Researcher: The target is the bacterial septum site-determining protein MinC: PPPAGLTVRHPVRSGQVIYVPHGDLVVLSPVSSGAELIANDNIHVYAPLRGRAMAGAHNNADASIFCMSLEAEFVSIAGRYLMADEIPDEHRGKPARISVQNDGLVITRL

The starting binder is an antibody Fv: VH: DVQLQESGPSLVKPSQTLSLTCSVTGDSIKNFGGSWIRKFPGNRLEYMGYVGRKKSTYYNPSLKSRISITRDTSKNQYYLDLNSVTTEDTATYYCANFLLEYWGQGTLVTVSA VL: DIVLTQSPATLSVTPGNSVSLSCRASQSVDGRLHWYQQKSHESPRLLIKAVSALASGIPSRFSGSGSGTDFTLSINSVETEDFGMYFCQQDKSRLATFGGGTKLEIK

Structure prediction before any mutation:
Amino acid sequence: PPPAGLTVRHPVRSGQVIYVPHGDLVVLSPVSSGAELIANDNIHVYAPLRGRAMAGAHNNADASIFCMSLEAEFVSIAGRYLMADEIPDEHRGKPARISVQNDGLVITRL
Amino acid sequence: DVQLQESGPSLVKPSQTLSLTCSVTGDSIKNFGGSWIRKFPGNRLEYMGYVGRKKSTYYNPSLKSRISITRDTSKNQYYLDLNSVTTEDTATYYCANFLLEYWGQGTLVTVSA
Amino acid sequence: DIVLTQSPATLSVTPGNSVSLSCRASQSVDGRLHWYQQKSHESPRLLIKAVSALASGIPSRFSGSGSGTDFTLSINSVETEDFGMYFCQQDKSRLATFGGGTKLEIK
Repeated sequence: PPPAGLTVRHPVRSGQVIYVPHGDLVVLSPVSSGAELIANDNIHVYAPLRGRAMAGAHNNADASIFCMSLEAEFVSIAGRYLMADEIPDEHRGKPARISVQNDGLVITRL
Repeated sequence: DVQLQESGPSLVKPSQTLSLTCSVTGDSIKNFGGSWIRKFPGNRLEYMGYVGRKKSTYYNPSLKSRISITRDTSKNQYYLDLNSVTTEDTATYYCANFLLEYWGQGTLVTVSA
Repeated sequence: DIVLTQSPATLSVTPGNSVSLSCRASQSVDGRLHWYQQKSHESPRLLIKAVSALASGIPSRFSGSGSGTDFTLSINSVETEDFGMYFCQQDKSRLATFGGGTKLEIK
């Protein structure tokens, strides 16, 4: 069976890249600007997400990104993306789920 | 199975405008942006610019106001216009998505009198 | 512009042996370092995203590593289909740049 995902308890700092080839990535500390998270499945950030997150990286459009404060530079799921300036103000800095609906990224309130 | 394919002239005279089309199949370009990259003789690759999901653009400063990258979502196509070409613009031109994950097969454009 | 310097320019190897290709950036690229393969008469193919993330469909004999400004692409047990050009690319800046390439050829 593929390995279980990864849980990261420490802050993810600028310049660091966390890559999880199988399973979910769970981050329990802030993700700084300049940091990058990549998972083929879901990404959960129970803290502010200020860097970049790429879930469903191998075309898994069912993946989601969850965060406690959406301050990301960039988010993507299965090749669909949003840049920081495309995040609606109503969601910026708020708890959020990012998912694919109707073949595009949708942000919903947690 | 996103596929990109470049089309346009293979020979352009100096001072003319080079115009290329990138046709995309397998997904809607509304979901990703489009980029143009060229490869010069001698294997040097140069990023030319992109047009994003909201039609925002970025162009390589070395190309300044000579370049225009546009898109037509109804035709699922991206376009490159490069004005006032010289022989130094001879290269193989590739289109790709914003993240440079999917590339077209490339088209050689020769600029010659 | 962020300059990427690849070395060696040419690497000769017997199939079955392992190799490492180097890419050095003129300044930190914050993990925004990617690797491409290009064979004769083909377009570039993405191998490694963001230092170490294997692209879809790429064999596990390819791996990437690095920190700071120094990055490495490793190929474990080179196969005959692996010969060709390898480029690193950064997009930390809005202006993406590419390295000059390493040619991997049969010894």

Where do they meet?

Modeller: Every structure and outcome here is predicted by a model, with no binding measurements behind it. Numbering is sequential along each chain, not by an antibody scheme. Binder residues carry VH or VL; unprefixed residues are MinC's.

VH covers a hydrophobic patch of F74, Y81 and M83, bordered by R80 and the acidic D85, E86 and D103. VL covers another of V17, Y19 and I38, and also reaches G15, H58 and the oppositely charged E36 and R52.

Researcher: What does VL S52I, in CDR-L2, do?

Modeller: It far outperforms the starting design in silico. Serine only grazes Y19, whereas isoleucine rests against both V17 and Y19. The branched hydrocarbon probably buries nonpolar surface that the small, polar serine leaves exposed. This mutant becomes the current lead.

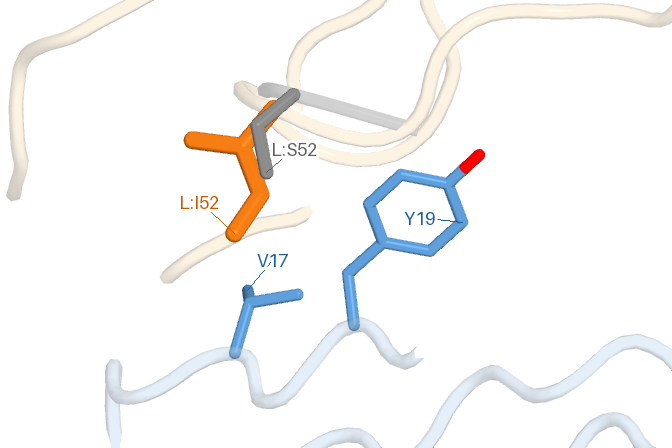
VL S52I beside V17 and Y19, with the old side chain gray, the new one orange and MinC residues blue. The close-ups each come from a single predicted structure, whose polar contacts are dashed; only those that persist from model to model count as bonds in the text.

Researcher: And VH R53H with VH S56K, in CDR-H2?

Modeller: By the model, this mutant is more likely to bind than the current lead, so both swaps carry forward. Histidine loses arginine's salt bridge to E86 but lies against that residue, and still contacts and hydrogen-bonds to Y81. Lysine pairs with both D85 and E86, where serine has no lasting contact. Positive charge facing this acidic helix plausibly helps, though the two swaps cannot be credited separately.

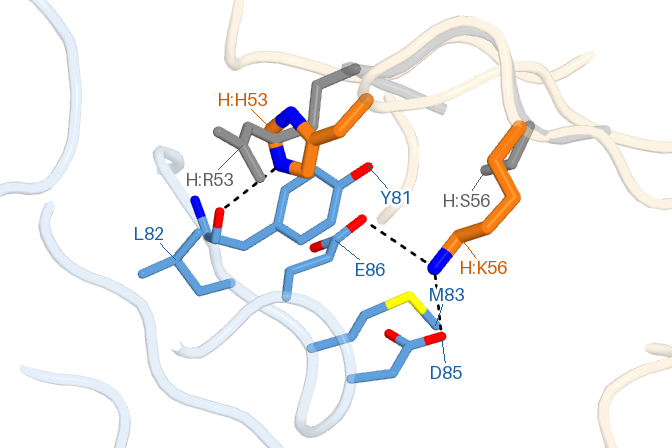
VH R53H and VH S56K with MinC's Y81, D85 and E86.

Researcher: How about VL A55V plus VL S56M?

Modeller: They perform about the same in silico, and the current lead stays. Valine loses alanine's faint touch on H58, while methionine leans on H58 as serine does. The VL L54 backbone switches its hydrogen bond from H58 to Y19, VL A53 leaves I38, and VH H53 leaves E86. The extra bulk rearranges contacts without evident benefit.

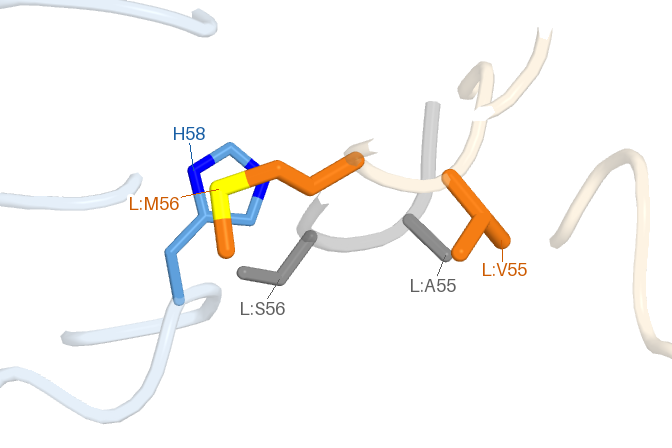
VL A55V and VL S56M near MinC's H58.

Researcher: What happens with VL R32E, in CDR-L1?

Modeller: It underperforms in silico and is dropped. Arginine lies against E36 and forms a salt bridge with it, despite the positive R52 nearby. Glutamate reverses the arrangement, pairing with R52 while bringing negative charge close to E36. The pairing with E36 appears to be the more valuable one.

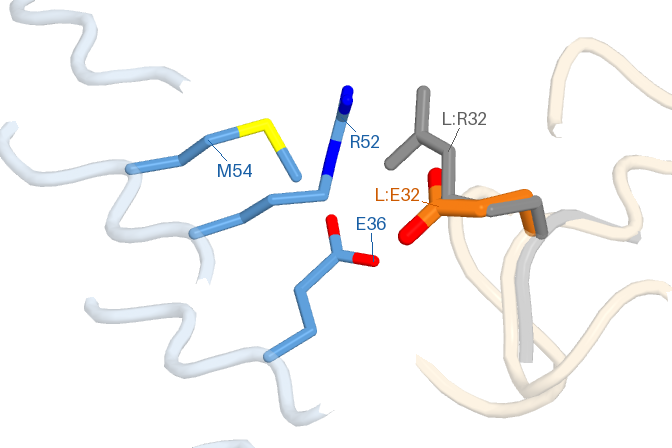
VL R32E with MinC's E36, R52 and M54.

Researcher: Take VH F98L, in CDR-H3, together with VL S56A.

Modeller: The model finds this mutant about as likely to bind, so neither swap is kept. Leucine holds phenylalanine's contacts with Y81 and M83 but misses F74, and alanine still meets H58. VH H53 also rearranges its hydrogen bond with Y81. A nonaromatic hydrophobic side chain seems adequate at VH 98.

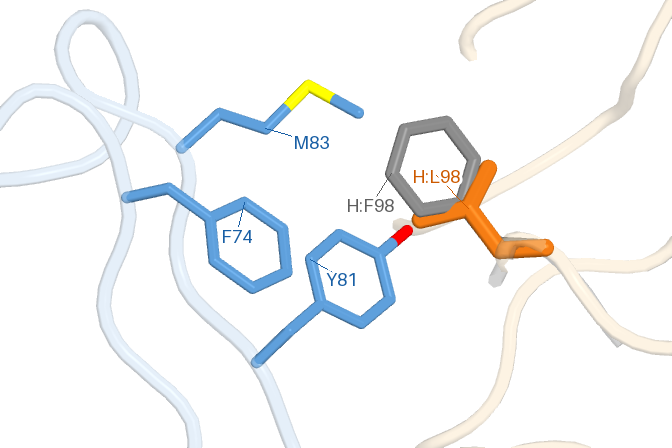
VH F98L with MinC's F74, Y81 and M83.

Researcher: What about VL L54S and VL S56Y?

Modeller: That pair is roughly level with the current lead in silico and does not replace it. VL 54 hydrogen-bonds to H58 through its backbone, which serine offers as readily as leucine. Tyrosine keeps the H58 contact at VL 56 and adds a backbone hydrogen bond, with no apparent return.

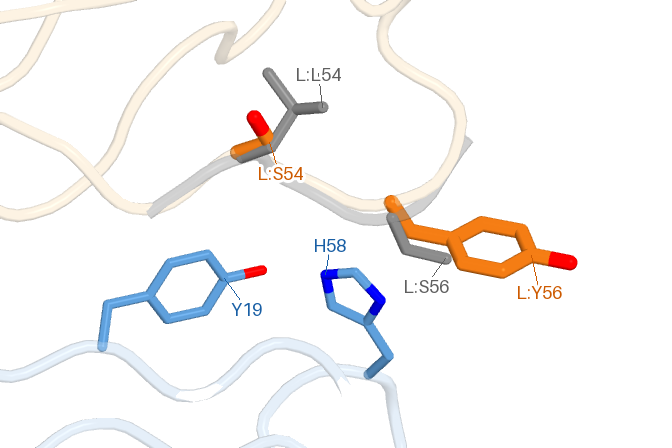
VL L54S and VL S56Y with MinC's Y19 and H58.

Researcher: In CDR-H1, how do VH N31Y and VH F32I fare?

Modeller: Together they outperform the current lead in silico, and both are carried forward. Asparagine touches G104 and hydrogen-bonds to the D103 backbone; tyrosine gives up that bond and lies across both residues. At VH 32, phenylalanine skims Y81, and isoleucine skims G79, R80 and Y81. VH L99 also gains contact with G79. A broader fit against these loops may explain the gain, but neither swap is isolated.

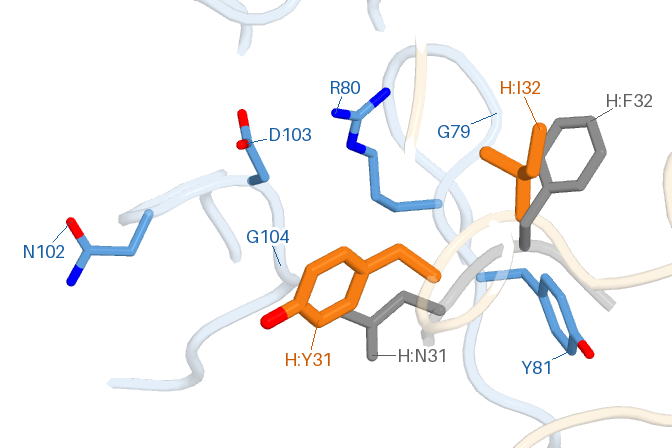
VH N31Y and VH F32I with MinC's G79, R80, Y81, D103 and G104.

Researcher: What comes of VH K56R with VL A53F?

Modeller: This mutant is far less likely to bind, by the model, and is discarded. In the current lead, the lysine pairs with D85 and E86, and the alanine fits against Y19 and I38. The mutant cannot be placed reliably on MinC, so there are no new contacts to interpret. Since arginine preserves the charge, crowding by phenylalanine is a reasonable suspicion, but no more than that.

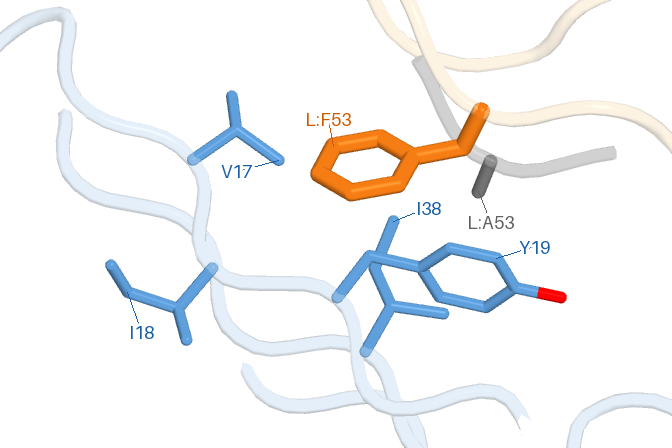
VL A53F with MinC's V17, Y19 and I38.

Researcher: And VH D27N combined with VL G31L?

Modeller: It underperforms by a wide margin in silico, leaving the current lead in place. Neutral asparagine loses aspartate's salt bridge to R80 and only brushes that area. Leucine presses on G15, Q16, V17 and E36, where glycine hardly reaches the target. Meanwhile VL D30 loses G15, and VL R32 loses both its packing and its salt bridge with E36. Either swap could be costly, as each chain gives up a charge pair.

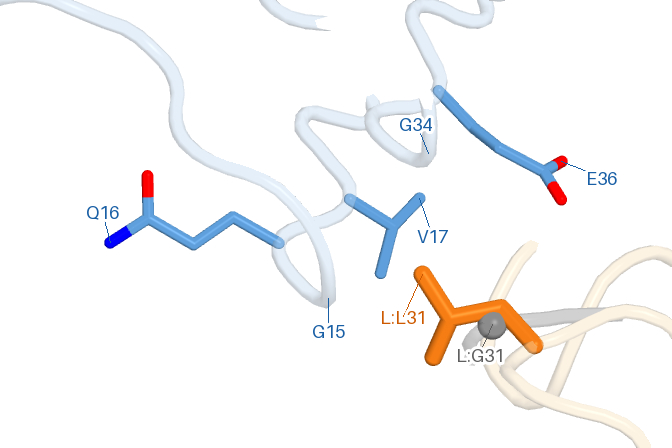
VL G31L with MinC's G15, Q16, V17, G34 and E36.

Researcher: How does VH Y31R compare?

Modeller: Binding is less likely, by the model, so tyrosine stays. Arginine keeps the contacts with D103 and G104 and adds a salt bridge to D103, but it also sits against the positive R80, and VH F98 loses M83. Repulsion and lost packing may outweigh the new charge pair.

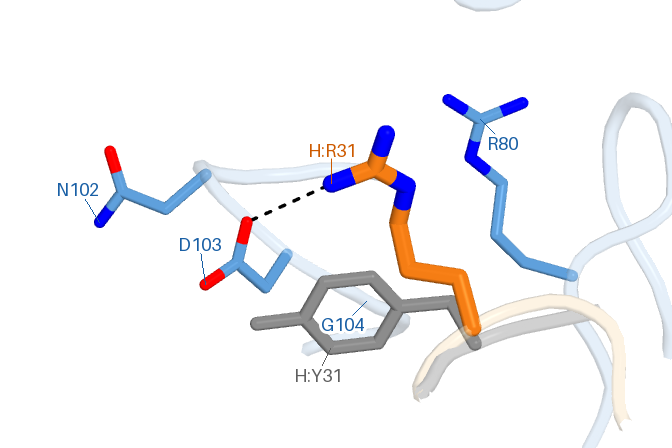
VH Y31R with MinC's R80, D103 and G104.

Researcher: What does VH G52Y do in CDR-H2?

Modeller: In silico it underperforms, and glycine is retained. Glycine scarcely meets Y81, while tyrosine contacts Y81, M83 and E86 and hydrogen-bonds to E86. VH H53 gains a bond to E86 too, but loses its bond to the Y81 backbone. The salt bridge from VH K56 to E86 also goes, as does the VL-independent contact of VH L99 with G79. The ring seems to displace better interactions than it supplies.

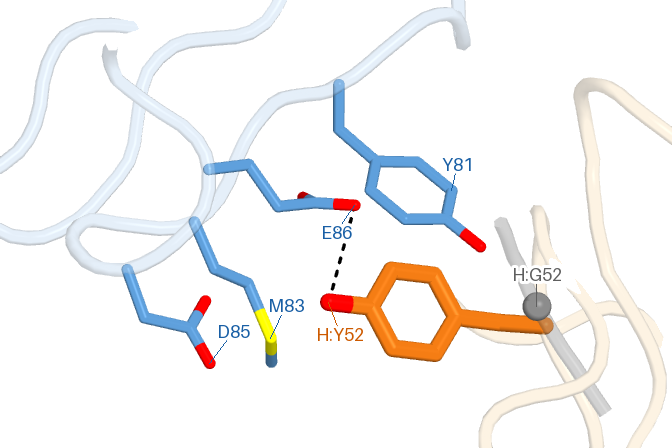
VH G52Y with MinC's Y81, M83, D85 and E86.

Researcher: Consider VL D30L with VL I52L.

Modeller: The modelled likelihood of binding hardly moves, and the current lead stands. At VL 30, leucine keeps aspartate's contact with G15 and adds G34. At VL 52, it covers V17 and Y19 as isoleucine does, suggesting that hydrophobic coverage matters more than the exact branching.

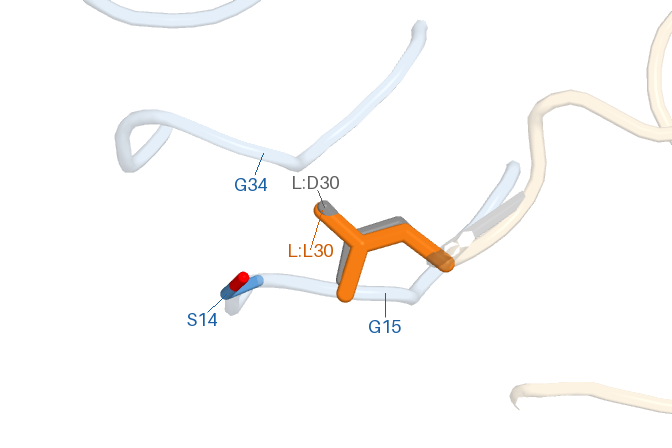
VL D30L with MinC's S14, G15 and G34.

Researcher: What about VH H53N?

Modeller: It roughly matches the current lead in silico and is not adopted. Like histidine, asparagine bonds to the Y81 backbone and touches Y81 and E86, and it makes further hydrogen bonds to both. Elsewhere VL K49 gains M54 and VL D30 loses G15. The added bonds may merely repay the cost of taking polar groups out of water.

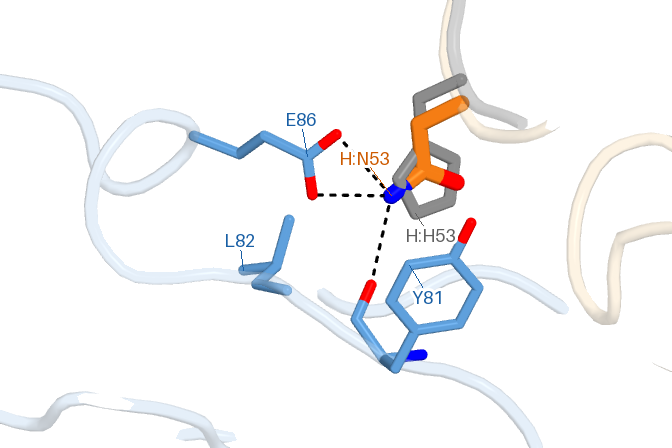
VH H53N with MinC's Y81, L82 and E86.

Researcher: How do VH D27M and VL A53P fare together?

Modeller: They underperform severely in silico, and neither is kept. Methionine touches R80 but cannot replace aspartate's salt bridge. Proline retains alanine's contacts with Y19 and I38, yet the neighbouring VL I52 comes off V17 and Y19, perhaps because proline constrains the loop's backbone. The damage could come from either swap or both.

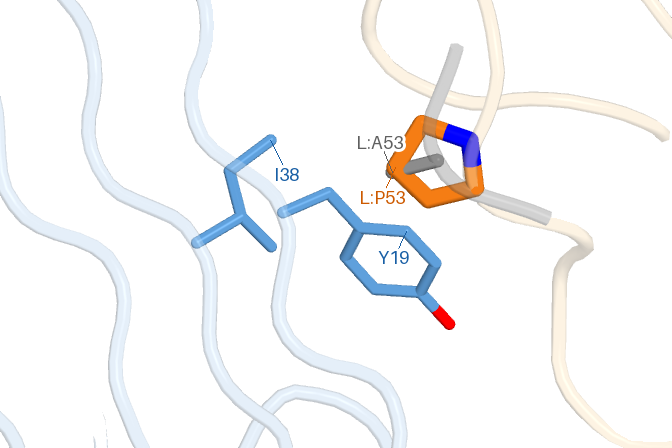
VL A53P with MinC's Y19 and I38.

Researcher: And VL G31L by itself?

Modeller: The model makes it far less likely to bind than the current lead, so glycine remains. Leucine turns glancing contacts into firm ones along G15, Q16 and V17, but again VL D30 loses G15 and VL R32 separates from E36, breaking their salt bridge. This swap alone therefore suffices for a large drop, probably by displacing its neighbours. The cost of VH D27N remains unknown.

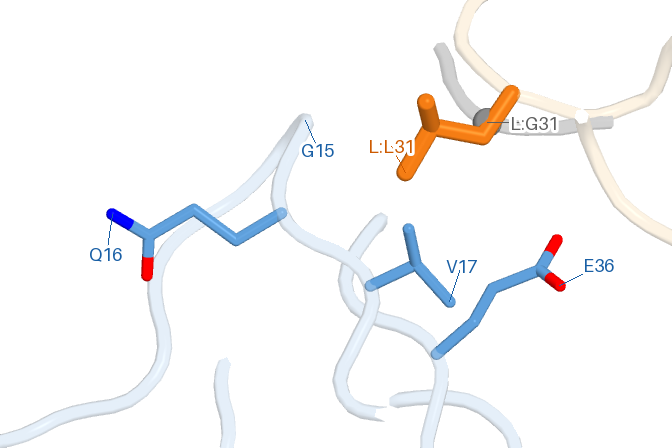
VL G31L with MinC's G15, Q16, V17 and E36.

Researcher: What happens with VH H53Q and VH K54S?

Modeller: Performance in silico is essentially unchanged, and the current lead holds. Glutamine keeps the bond to the Y81 backbone and trades histidine's packing for a hydrogen bond to E86. At VH 54, neither lysine nor serine engages MinC consistently in this background.

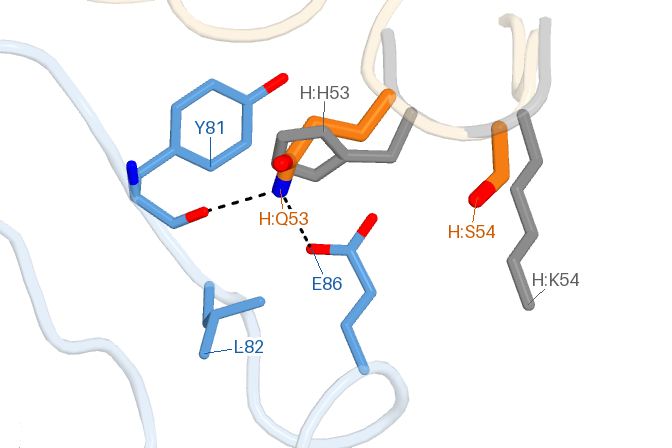
VH H53Q and VH K54S with MinC's Y81, L82 and E86.

Researcher: Which design is best overall?

Modeller: The one carrying VL S52I, VH R53H, VH S56K, VH N31Y and VH F32I. It far outperforms the start in silico, and its interface is predicted with confidence. Its sequence is: VH: DVQLQESGPSLVKPSQTLSLTCSVTGDSIKYIGGSWIRKFPGNRLEYMGYVGHKKKTYYNPSLKSRISITRDTSKNQYYLDLNSVTTEDTATYYCANFLLEYWGQGTLVTVSA VL: DIVLTQSPATLSVTPGNSVSLSCRASQSVDGRLHWYQQKSHESPRLLIKAVIALASGIPSRFSGSGSGTDFTLSINSVETEDFGMYFCQQDKSRLATFGGGTKLEIK

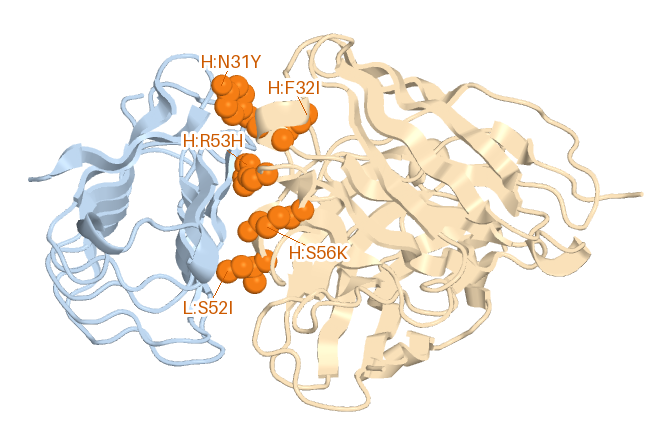
The final complex, with MinC pale blue, the binder pale orange and side chains that differ from the start as orange spheres.

Researcher: So what does MinC want from a binder?

Modeller: The predictions favor hydrophobic cover on both patches: isoleucine or leucine at VL 52 over V17 and Y19, and phenylalanine or leucine at VH 98 over Y81 and M83, with VH L99 on F74. Around these, they favor VL R32 facing E36 and tyrosine over arginine at VH 31. VH 53 suits a polar side chain that bonds to the Y81 backbone, whether histidine, asparagine or glutamine. VH K56 facing D85 and E86, and VH D27 facing R80, also look useful, though that evidence comes from paired swaps. VL 54 to 56 tolerate variety without gain.

The predictions argue against bulk at VL G31 and VH G52, negative charge at VL 32 and, less certainly, phenylalanine or proline in place of VL A53. On this surface, they favor added contact that leaves the neighbouring salt bridges and packing intact.